The starting design is an 82-residue helical minibinder that lays its first and third helices against a helical surface of profilin, an actin-binding protein, here from Bilateria. Every structure and binding effect described below is a computational prediction, not a measurement.

Target sequence: MAEHFEAPPFIPGGQDAKMLDEAEAESLYFMDALKMNQLQNLLHDALISTAHVAQCAIVRRKDCSVSACSVGFTLYTDQIQMLLDAFKNPPQTREEGLYFEDKQYKCVRADKNSIYAKSARKGLVLVKTTTLLLVATYTDNMYPSVCVEATEKLADYFKDKGK

Starting binder sequence: SAMRELQKFAEAAMKFQKDGSPSGIENLLKTAENVAEKVPAKILAQIASIVLSKKKMEKFKKELAASKSPKNQKLLKAIEAQ

Modelled complex:
């Protein structure tokens, strides 16, 4: 029998510390989710609602992470990096086009901040801002000029906000 | 939990941002006062900044300033501190 310690147990920490951490974490989680939801609404209202954008995404250039995207549009980091690499040498991109989703796209335009590319009736519109890459696609029955104009206008919106 | 109250305020702000109606701003003011028991003014100010454009934020601040509610005045100060 080793029952002999007389001092009351010290219990460090407490529910107060745990509750503050949970409330702070809950608020941070909510605000991150709200920001993502606002970007999703913006993609819908600016691009999808035109009826001339099939799929779209907002990507952070720093880490190739997807901030928002249309339903079912999955972009992996290596795909995003390949799209960003196409901006590094616009003359080469104009001549060679680019590969996306198992298709070779012929480049229609490539400059520092914008790349437009087509494969038959399908198209790909890429617009860079300071911190973002906007990706938009169109398919049959969609007008490429409407997709391009909407995507460029959304990029201008972000540029005006310093993004 | 505070999550439901955060959601109520965000939804009211989004509705006001979208349509700008007199009933929308009235509802946003009422919702702000109601959720203030559980949600700190600093957090409400951050949510409003995420959702509202500059124009809608200025309208919201004007209506908060006109309110007699101490909770709404505390929110106004939190928004101005940002």
């Amino acid at each position: 029998m080793a029952e002999h310690f007389e001092a009351p147990p010290f219990i460090p920490g407490g529910q107060d510390a745990k509750m503050l951490d949970e409330a702070e974490a809950e608020s941070l989680y909510f605000m991150d989710a709200l920001k993502m939801n606002q970007l999703q609404n913006l993609l819908h209202d600016a691009l999808i609602s035109t009826a001339h954008v099939a799929q779209c995404a907002i990507v952070r250039r720093k880490d190739c992470s997807v901030s928002a995207c249309s339903v079912g549009f999955t972009l992996y980091t290596d795909q995003i990096q390949m799209l960003l690499d196409a901006f590094k040498n616009p003359p080469q991109t104009r001549e060679e086009g680019l590969y996306f989703e198992d298709k070779q796209y012929k480049c229609v335009r490539a400059d520092k901040n914008s790349i437009y590319a087509k494969s038959a009736r399908k198209g790909l519109v890429l617009v860079k801002t300071t911190t973002l890459l906007l990706v938009a696609t169109y398919t049959d029955n969609m007008y490429p000029s409407v997709c391009v104009e909407a995507t460029e206008k959304l990029a201008d919106y972000f540029k005006d906000k310093g993004k | 939990s505070a999550m439901r109250e955060l959601q109520k305020f965000a939804e009211a702000a989004m509705k006001f941002q979208k349509d700008g109606s007199p009933s929308g701003i009235e509802n946003l003011l009422k919702t702000a006062e109601n959720v203030a028991e559980k949600v700190p003014a600093k957090i409400l100010a951050q949510i409003a900044s995420i959702v509202l454009s500059k124009k809608k934020m200025e309208k919201f601040k004007k209506e908060l300033a006109a309110s007699k509610s101490p909770k709404n005045q505390k929110l106004l100060k939190a928004i101005e501190a940002q």

From binder helix 1, Met3, Leu6 and Ala10 gather around target Phe30, while Met14 rests on target Gln38. Helix 3 brings Ile43, Gln46, Ile47, Ile50 and Val51 onto a strip formed by target Ser27, Phe30, Met31, Leu34 and Lys35. At the binder's N terminus, Ser1 hydrogen-bonds to target Glu26. Each round makes one or two substitutions in the template, meaning the best design so far.

## Round 1: position 50

The substitution p.Ile50Glu puts an acid in helix 3, where isoleucine lies against target Met31, Leu34 and Lys35. Here it raises predicted binding, and the variant becomes the template. Glutamate keeps the same neighbours, but the pose shifts and binder Ala10 leaves target Leu34. Its methylenes may preserve some packing while its charge complements target Lys35, although the contacts do not establish a salt bridge.

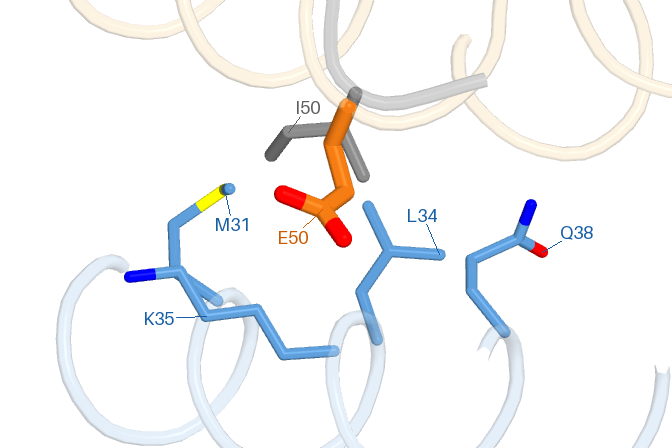
The p.Ile50Glu site with target Met31, Leu34, Lys35 and Gln38, showing the old side chain in gray, the new one in orange and target residues in blue. Only one of the repeated predictions is pictured each time, with dashes for its possible hydrogen bonds; the description keeps to bonds found in a majority of the models.

## Round 2: position 47

In helix 3, p.Ile47His replaces a side chain seated on target Phe30 and Leu34. Once it is introduced, the design is predicted to become a far weaker binder, and the template stands. No reliable pose emerges. A flat, polar imidazole probably fits this hydrophobic spot poorly.

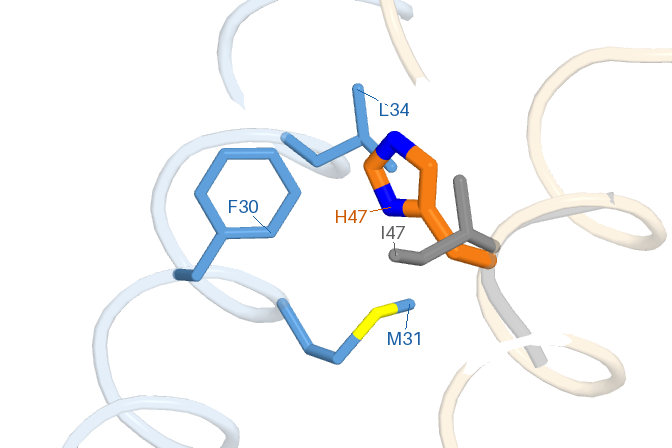
The p.Ile47His variant laid onto the earlier pose, with target Phe30, Met31 and Leu34.

## Round 3: positions 14 and 47

This round combines p.Met14Phe and p.Ile47Ala. In the template, the helix 1 methionine only grazes target Leu34, Asn37 and Gln38, while the isoleucine sits on target Phe30 and Leu34. The model says the pair greatly weakens the interface, so neither is kept. The binder cannot be placed with confidence. Alanine may leave a cavity, or phenylalanine may crowd the edge; the two effects are not separated.

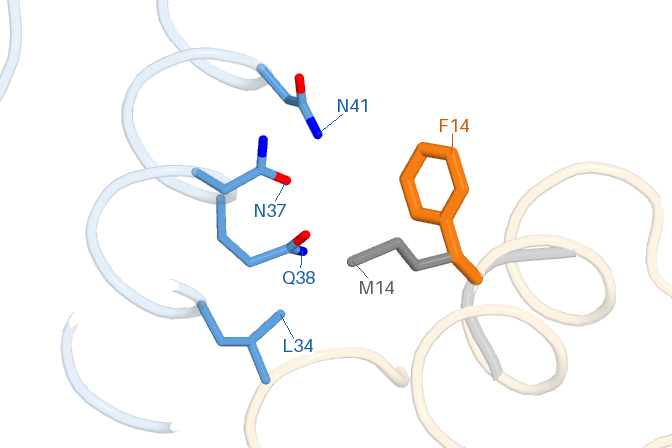
The p.Met14Phe site laid onto the earlier pose, with target Leu34, Asn37, Gln38 and Asn41.

## Round 4: position 6

With p.Leu6Asp, a short acid replaces the helix 1 leucine that leans on target Phe30. Here the substitution sharply lowers predicted binding and is dropped. There is no dependable pose, but burying a carboxylate against an aromatic ring would plausibly cost hydration and return little.

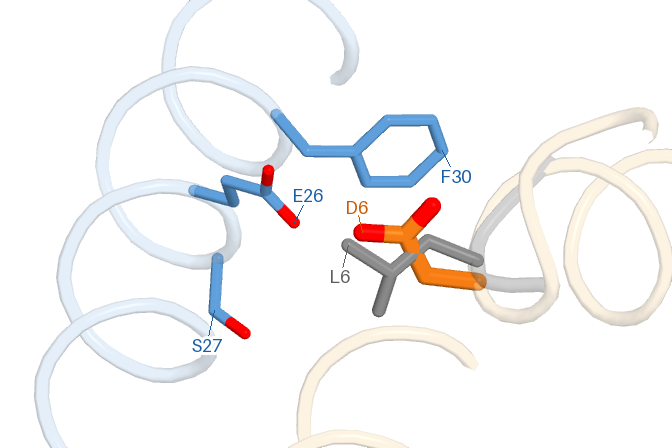
The p.Leu6Asp variant laid onto the earlier pose, with target Glu26, Ser27 and Phe30.

## Round 5: position 47

The substitution p.Ile47Met exchanges the branched side chain on target Phe30 and Leu34 for a longer, flexible one. Once it is in place, the binder is expected to be much weaker, and the template keeps isoleucine. The docking is uncertain. Hydrophobicity alone seems insufficient: taken with the histidine and alanine variants, this suggests that the site depends on isoleucine's particular shape.

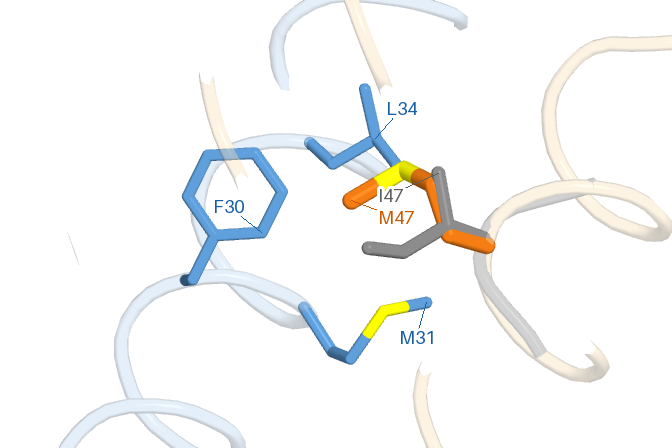
The p.Ile47Met variant laid onto the earlier pose, with target Phe30, Met31 and Leu34.

## Round 6: positions 6 and 50

Now p.Leu6His changes the leucine on target Phe30, while p.Glu50Ile restores the starting residue where glutamate meets target Met31, Leu34 and Lys35. The model says the pair strengthens the interface, and both pass into the template.

Binder His6 stays on target Phe30 and also packs against and hydrogen-bonds to target Ser27. Binder Ile50 keeps the glutamate's partners, while target Leu34 regains binder Ala10 and loses binder Ile47. Histidine may suit this border between aromatic and polar surface, since it offers a ring and a hydrogen bond without aspartate's negative charge. Neither substitution is tested alone on this template, so the credit belongs to the pair.

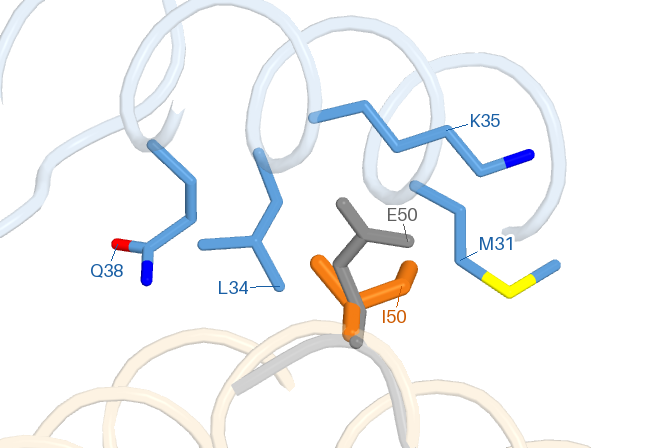
The p.Glu50Ile site, with the old binder laid onto the new pose, beside target Met31, Leu34, Lys35 and Gln38.

## Round 7: positions 2 and 46

Two acids enter with p.Ala2Glu and p.Gln46Asp. The alanine, in the N-terminal loop, makes a backbone hydrogen bond to target Glu26, and the helix 3 glutamine lies on target Met31. Here the pair lowers computed binding steeply and is set aside. No trustworthy pose results. The glutamate could repel target Glu26, or the aspartate could be too short and charged to cover target Met31.

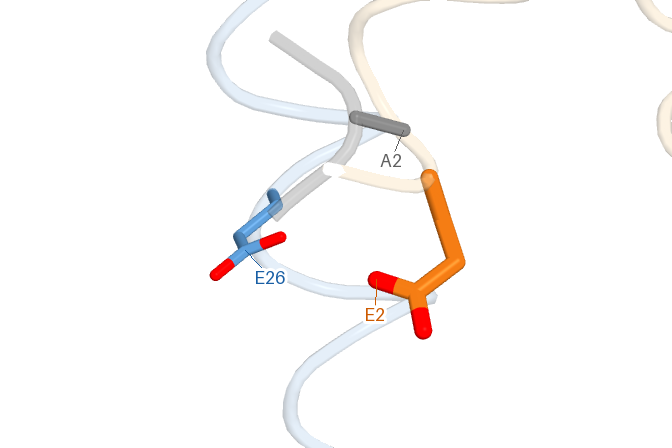
The p.Ala2Glu site beside target Glu26.

## Round 8: position 3

Early in helix 1, p.Met3Lys replaces a methionine nestled against target Glu26 and Phe30. Once lysine is introduced, the design becomes a far weaker binder in the prediction, and the template is unchanged. The binder sits differently, and its Lys3 holds no consistent contact with the target. Any attraction to target Glu26 apparently fails to repay the loss of nonpolar packing.

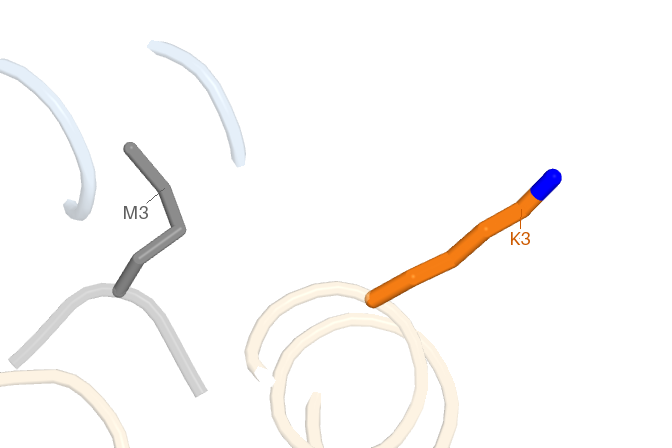
The p.Met3Lys site, with the old binder laid onto the new pose and no target residue near enough to draw.

## Round 9: positions 46 and 51

Both p.Gln46Val and p.Val51Thr fall in helix 3, where the glutamine touches target Met31 and the valine touches target Leu34. The model says they weaken the interface severely, and neither is carried forward. The complex has no well-defined arrangement. Threonine would bring a hydroxyl to a hydrophobic contact, while valine at 46 has less reach and lower helix propensity than glutamine; either could be responsible.

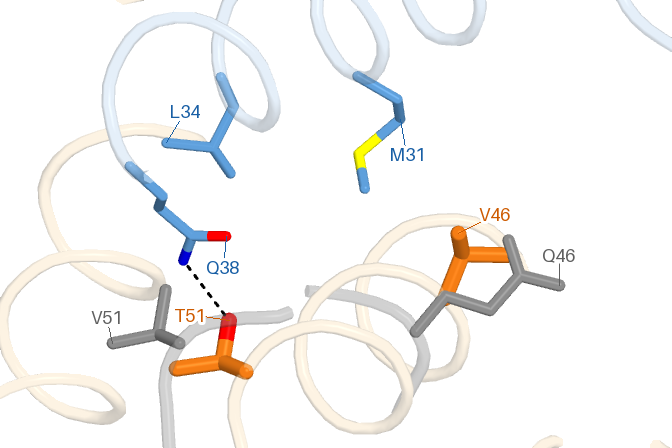
The p.Val51Thr and p.Gln46Val sites with target Met31, Leu34 and Gln38.

## Round 10: positions 1 and 50

This round pairs p.Ser1Ala, at the serine hydrogen-bonded to target Glu26, with p.Ile50Asn, at the isoleucine spanning target Met31, Leu34 and Lys35. Here predicted binding falls a long way, and the template stays. The binder's placement is unreliable. Since glutamate is accepted at 50, polarity alone is an unlikely explanation. Asparagine may be too short to pack there, or the missing serine hydroxyl may matter.

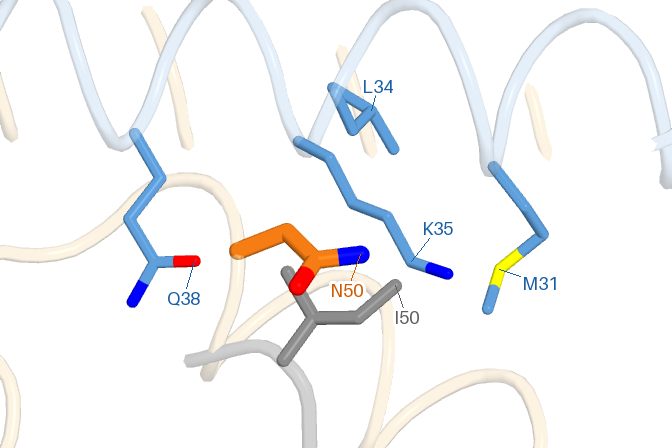
The p.Ile50Asn site with target Met31, Leu34, Lys35 and Gln38.

## Round 11: positions 10 and 51

In helix 1, p.Ala10Leu enlarges a residue facing target Phe30 and Leu34, while in helix 3, p.Val51Ala trims another neighbour of target Leu34. Once both are introduced, the binder is predicted to be much weaker, and they are discarded. No convincing pose is found. Leucine may wedge the surfaces apart and alanine may open a gap, but the round does not distinguish them.

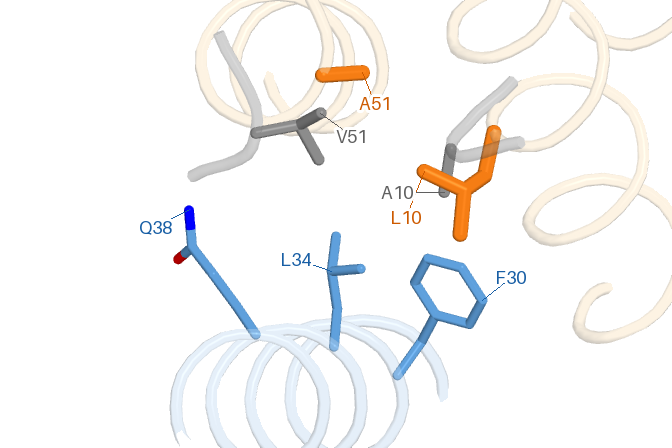
The p.Ala10Leu and p.Val51Ala sites with target Phe30, Leu34 and Gln38.

## Round 12: position 11

The substitution p.Glu11Ile alters a helix 1 glutamate that reaches the target's N-terminal segment, touching and hydrogen-bonding to His4 there and bonding to the backbone of Phe5. The model says it greatly weakens the interface, so glutamate stays. The resulting pose is too uncertain to read. Isoleucine's side chain cannot make those hydrogen bonds, which may contribute, as may its less comfortable fit in a helix.

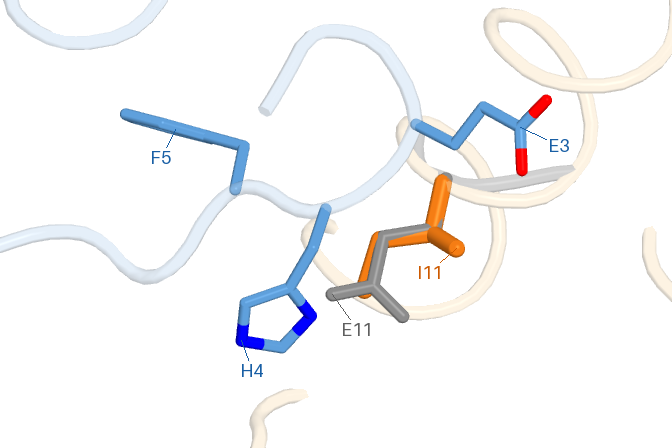
The p.Glu11Ile variant laid onto the earlier pose, with target Glu3, His4 and Phe5.

## Round 13: position 49

Near the end of helix 3, p.Ser49Asp replaces a serine with no persistent target contact. Here the substitution raises predicted binding substantially and joins the template.

Binder Asp49 and Leu52 now make backbone hydrogen bonds to target Lys161, and binder Ile50 and Val51 extend onto target Gln38. In exchange, binder Gln7 leaves target Glu6, and binder Glu11 loses its packing on target His4 and its bond to the target Phe5 backbone. Because the new bonds use the backbone, the carboxylate's role seems indirect. Its charge may draw this end of the helix toward the lysine and help its neighbours settle.

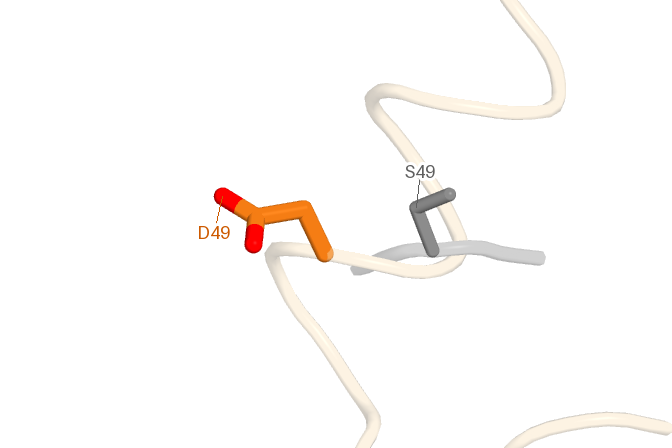
The p.Ser49Asp site, with no target residue near enough to draw.

## Round 14: position 2

With p.Ala2Ile, a larger side chain goes onto the loop residue whose backbone bonds to target Glu26. Once it is introduced, the binder is predicted to be neither appreciably tighter nor weaker, and the template keeps alanine. The backbone bond survives, presumably because it asks little of the side chain. Binder Met3 trades target Tyr29 for target Phe10, and binder Gln7 and Glu11 again touch target Glu6 and His4, respectively, with no evident net benefit.

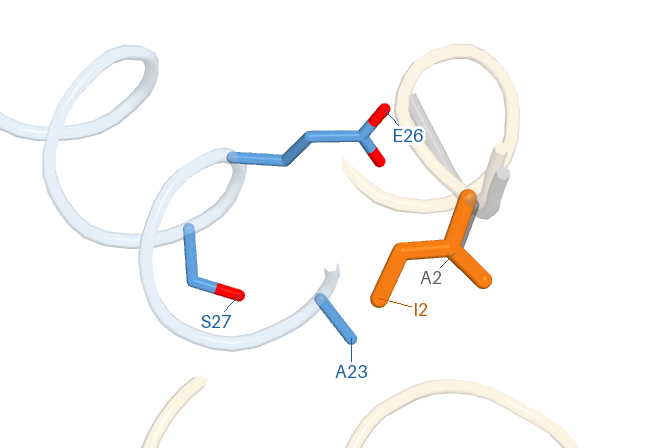
The p.Ala2Ile site, with the old binder laid onto the new pose, beside target Ala23, Glu26 and Ser27.

## Round 15: position 53

In the loop after helix 3, p.Ser53Glu replaces a serine resting on target Tyr157. The model says this weakens the interface a great deal, and it is not retained. The glutamate does hydrogen-bond to that tyrosine, and the contacts from binder Gln7 and Glu11 to the target's N-terminal segment return. However, binder Asp49 loses target Lys161, binder Ile50 loses target Gln38, and binder Met3 loses target Tyr29. The longer side chain probably gains its bond by unseating the end of helix 3.

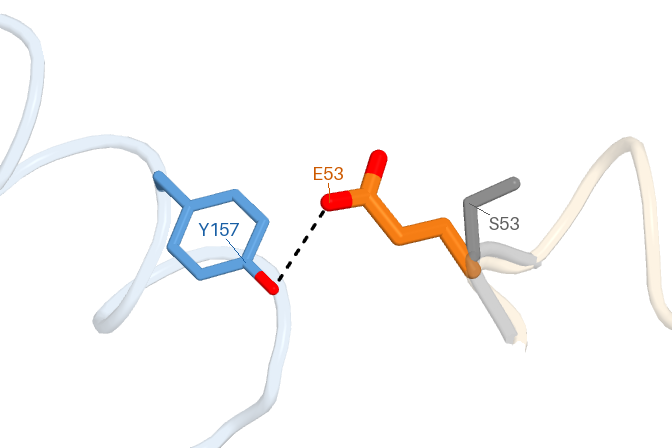
The p.Ser53Glu site, with the old binder laid onto the new pose, beside target Tyr157.

## Round 16: position 49

The substitution p.Asp49Trp puts an indole on the helix 3 residue whose backbone bonds to target Lys161. Here it lowers predicted binding heavily, and aspartate remains. Tryptophan only brushes the lysine. Elsewhere, binder Ala2 loses its bond to target Glu26, and binder His6 and Val51 lose their packing on target Ser27 and Gln38, respectively. Removing the charge, adding bulk, or both may disturb the seating along the whole interface.

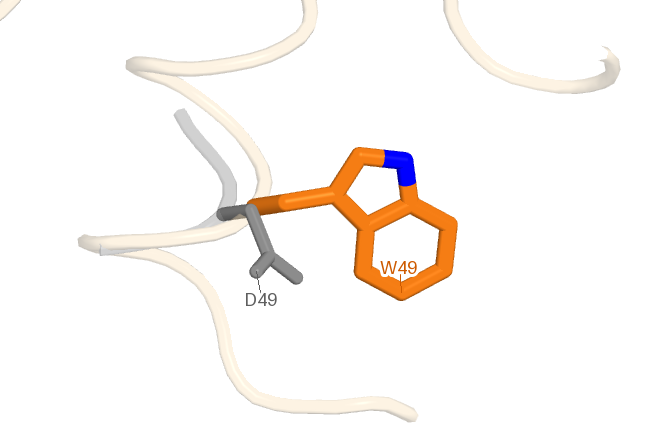
The p.Asp49Trp site, with no target residue near enough to draw.

## What the target wants

The best design overall is the round 13 variant, predicted to bind far better than the start and with a confidently modelled interface. It differs from the start by p.Leu6His and p.Ser49Asp.

Final binder sequence: SAMREHQKFAEAAMKFQKDGSPSGIENLLKTAENVAEKVPAKILAQIADIVLSKKKMEKFKKELAASKSPKNQKLLKAIEAQ

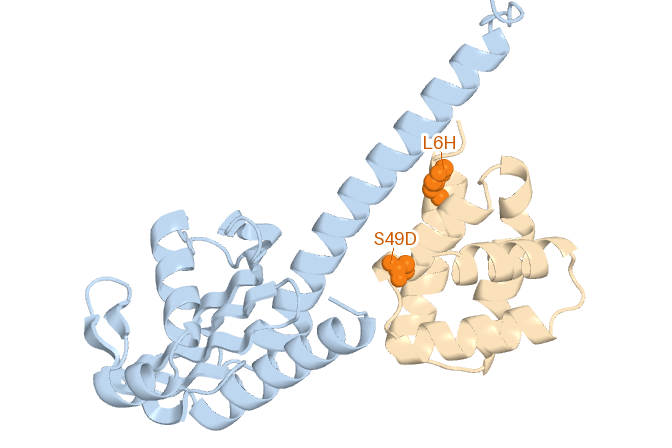
The whole final complex, with profilin in pale blue, the binder in pale orange and the side chains that differ from the start as orange spheres.

The predictions favor a closely fitted nonpolar surface over target Phe30, Met31 and Leu34. Single substitutions support Met3 and especially Ile47 in the binder, where even methionine is a poor replacement. The case for a small Ala10, a long neutral Gln46 and a nonpolar Val51 rests on contacts and paired substitutions. Binder position 50 accepts isoleucine or glutamate, depending on context.

Around that core, they favor specific polar partners: binder His6 between target Ser27 and Phe30, the binder's N terminus against target Glu26, and binder Asp49 near target Lys161. Serine suits binder position 53 beside target Tyr157, and binder Glu11 is preferred to isoleucine, although its contacts come and go. Position 2 tolerates extra nonpolar bulk without benefit. On the binder, the predictions argue against lysine at 3, aspartate at 6, tryptophan at 49 and glutamate at 53, where a new hydrogen bond comes at the expense of the surrounding fit.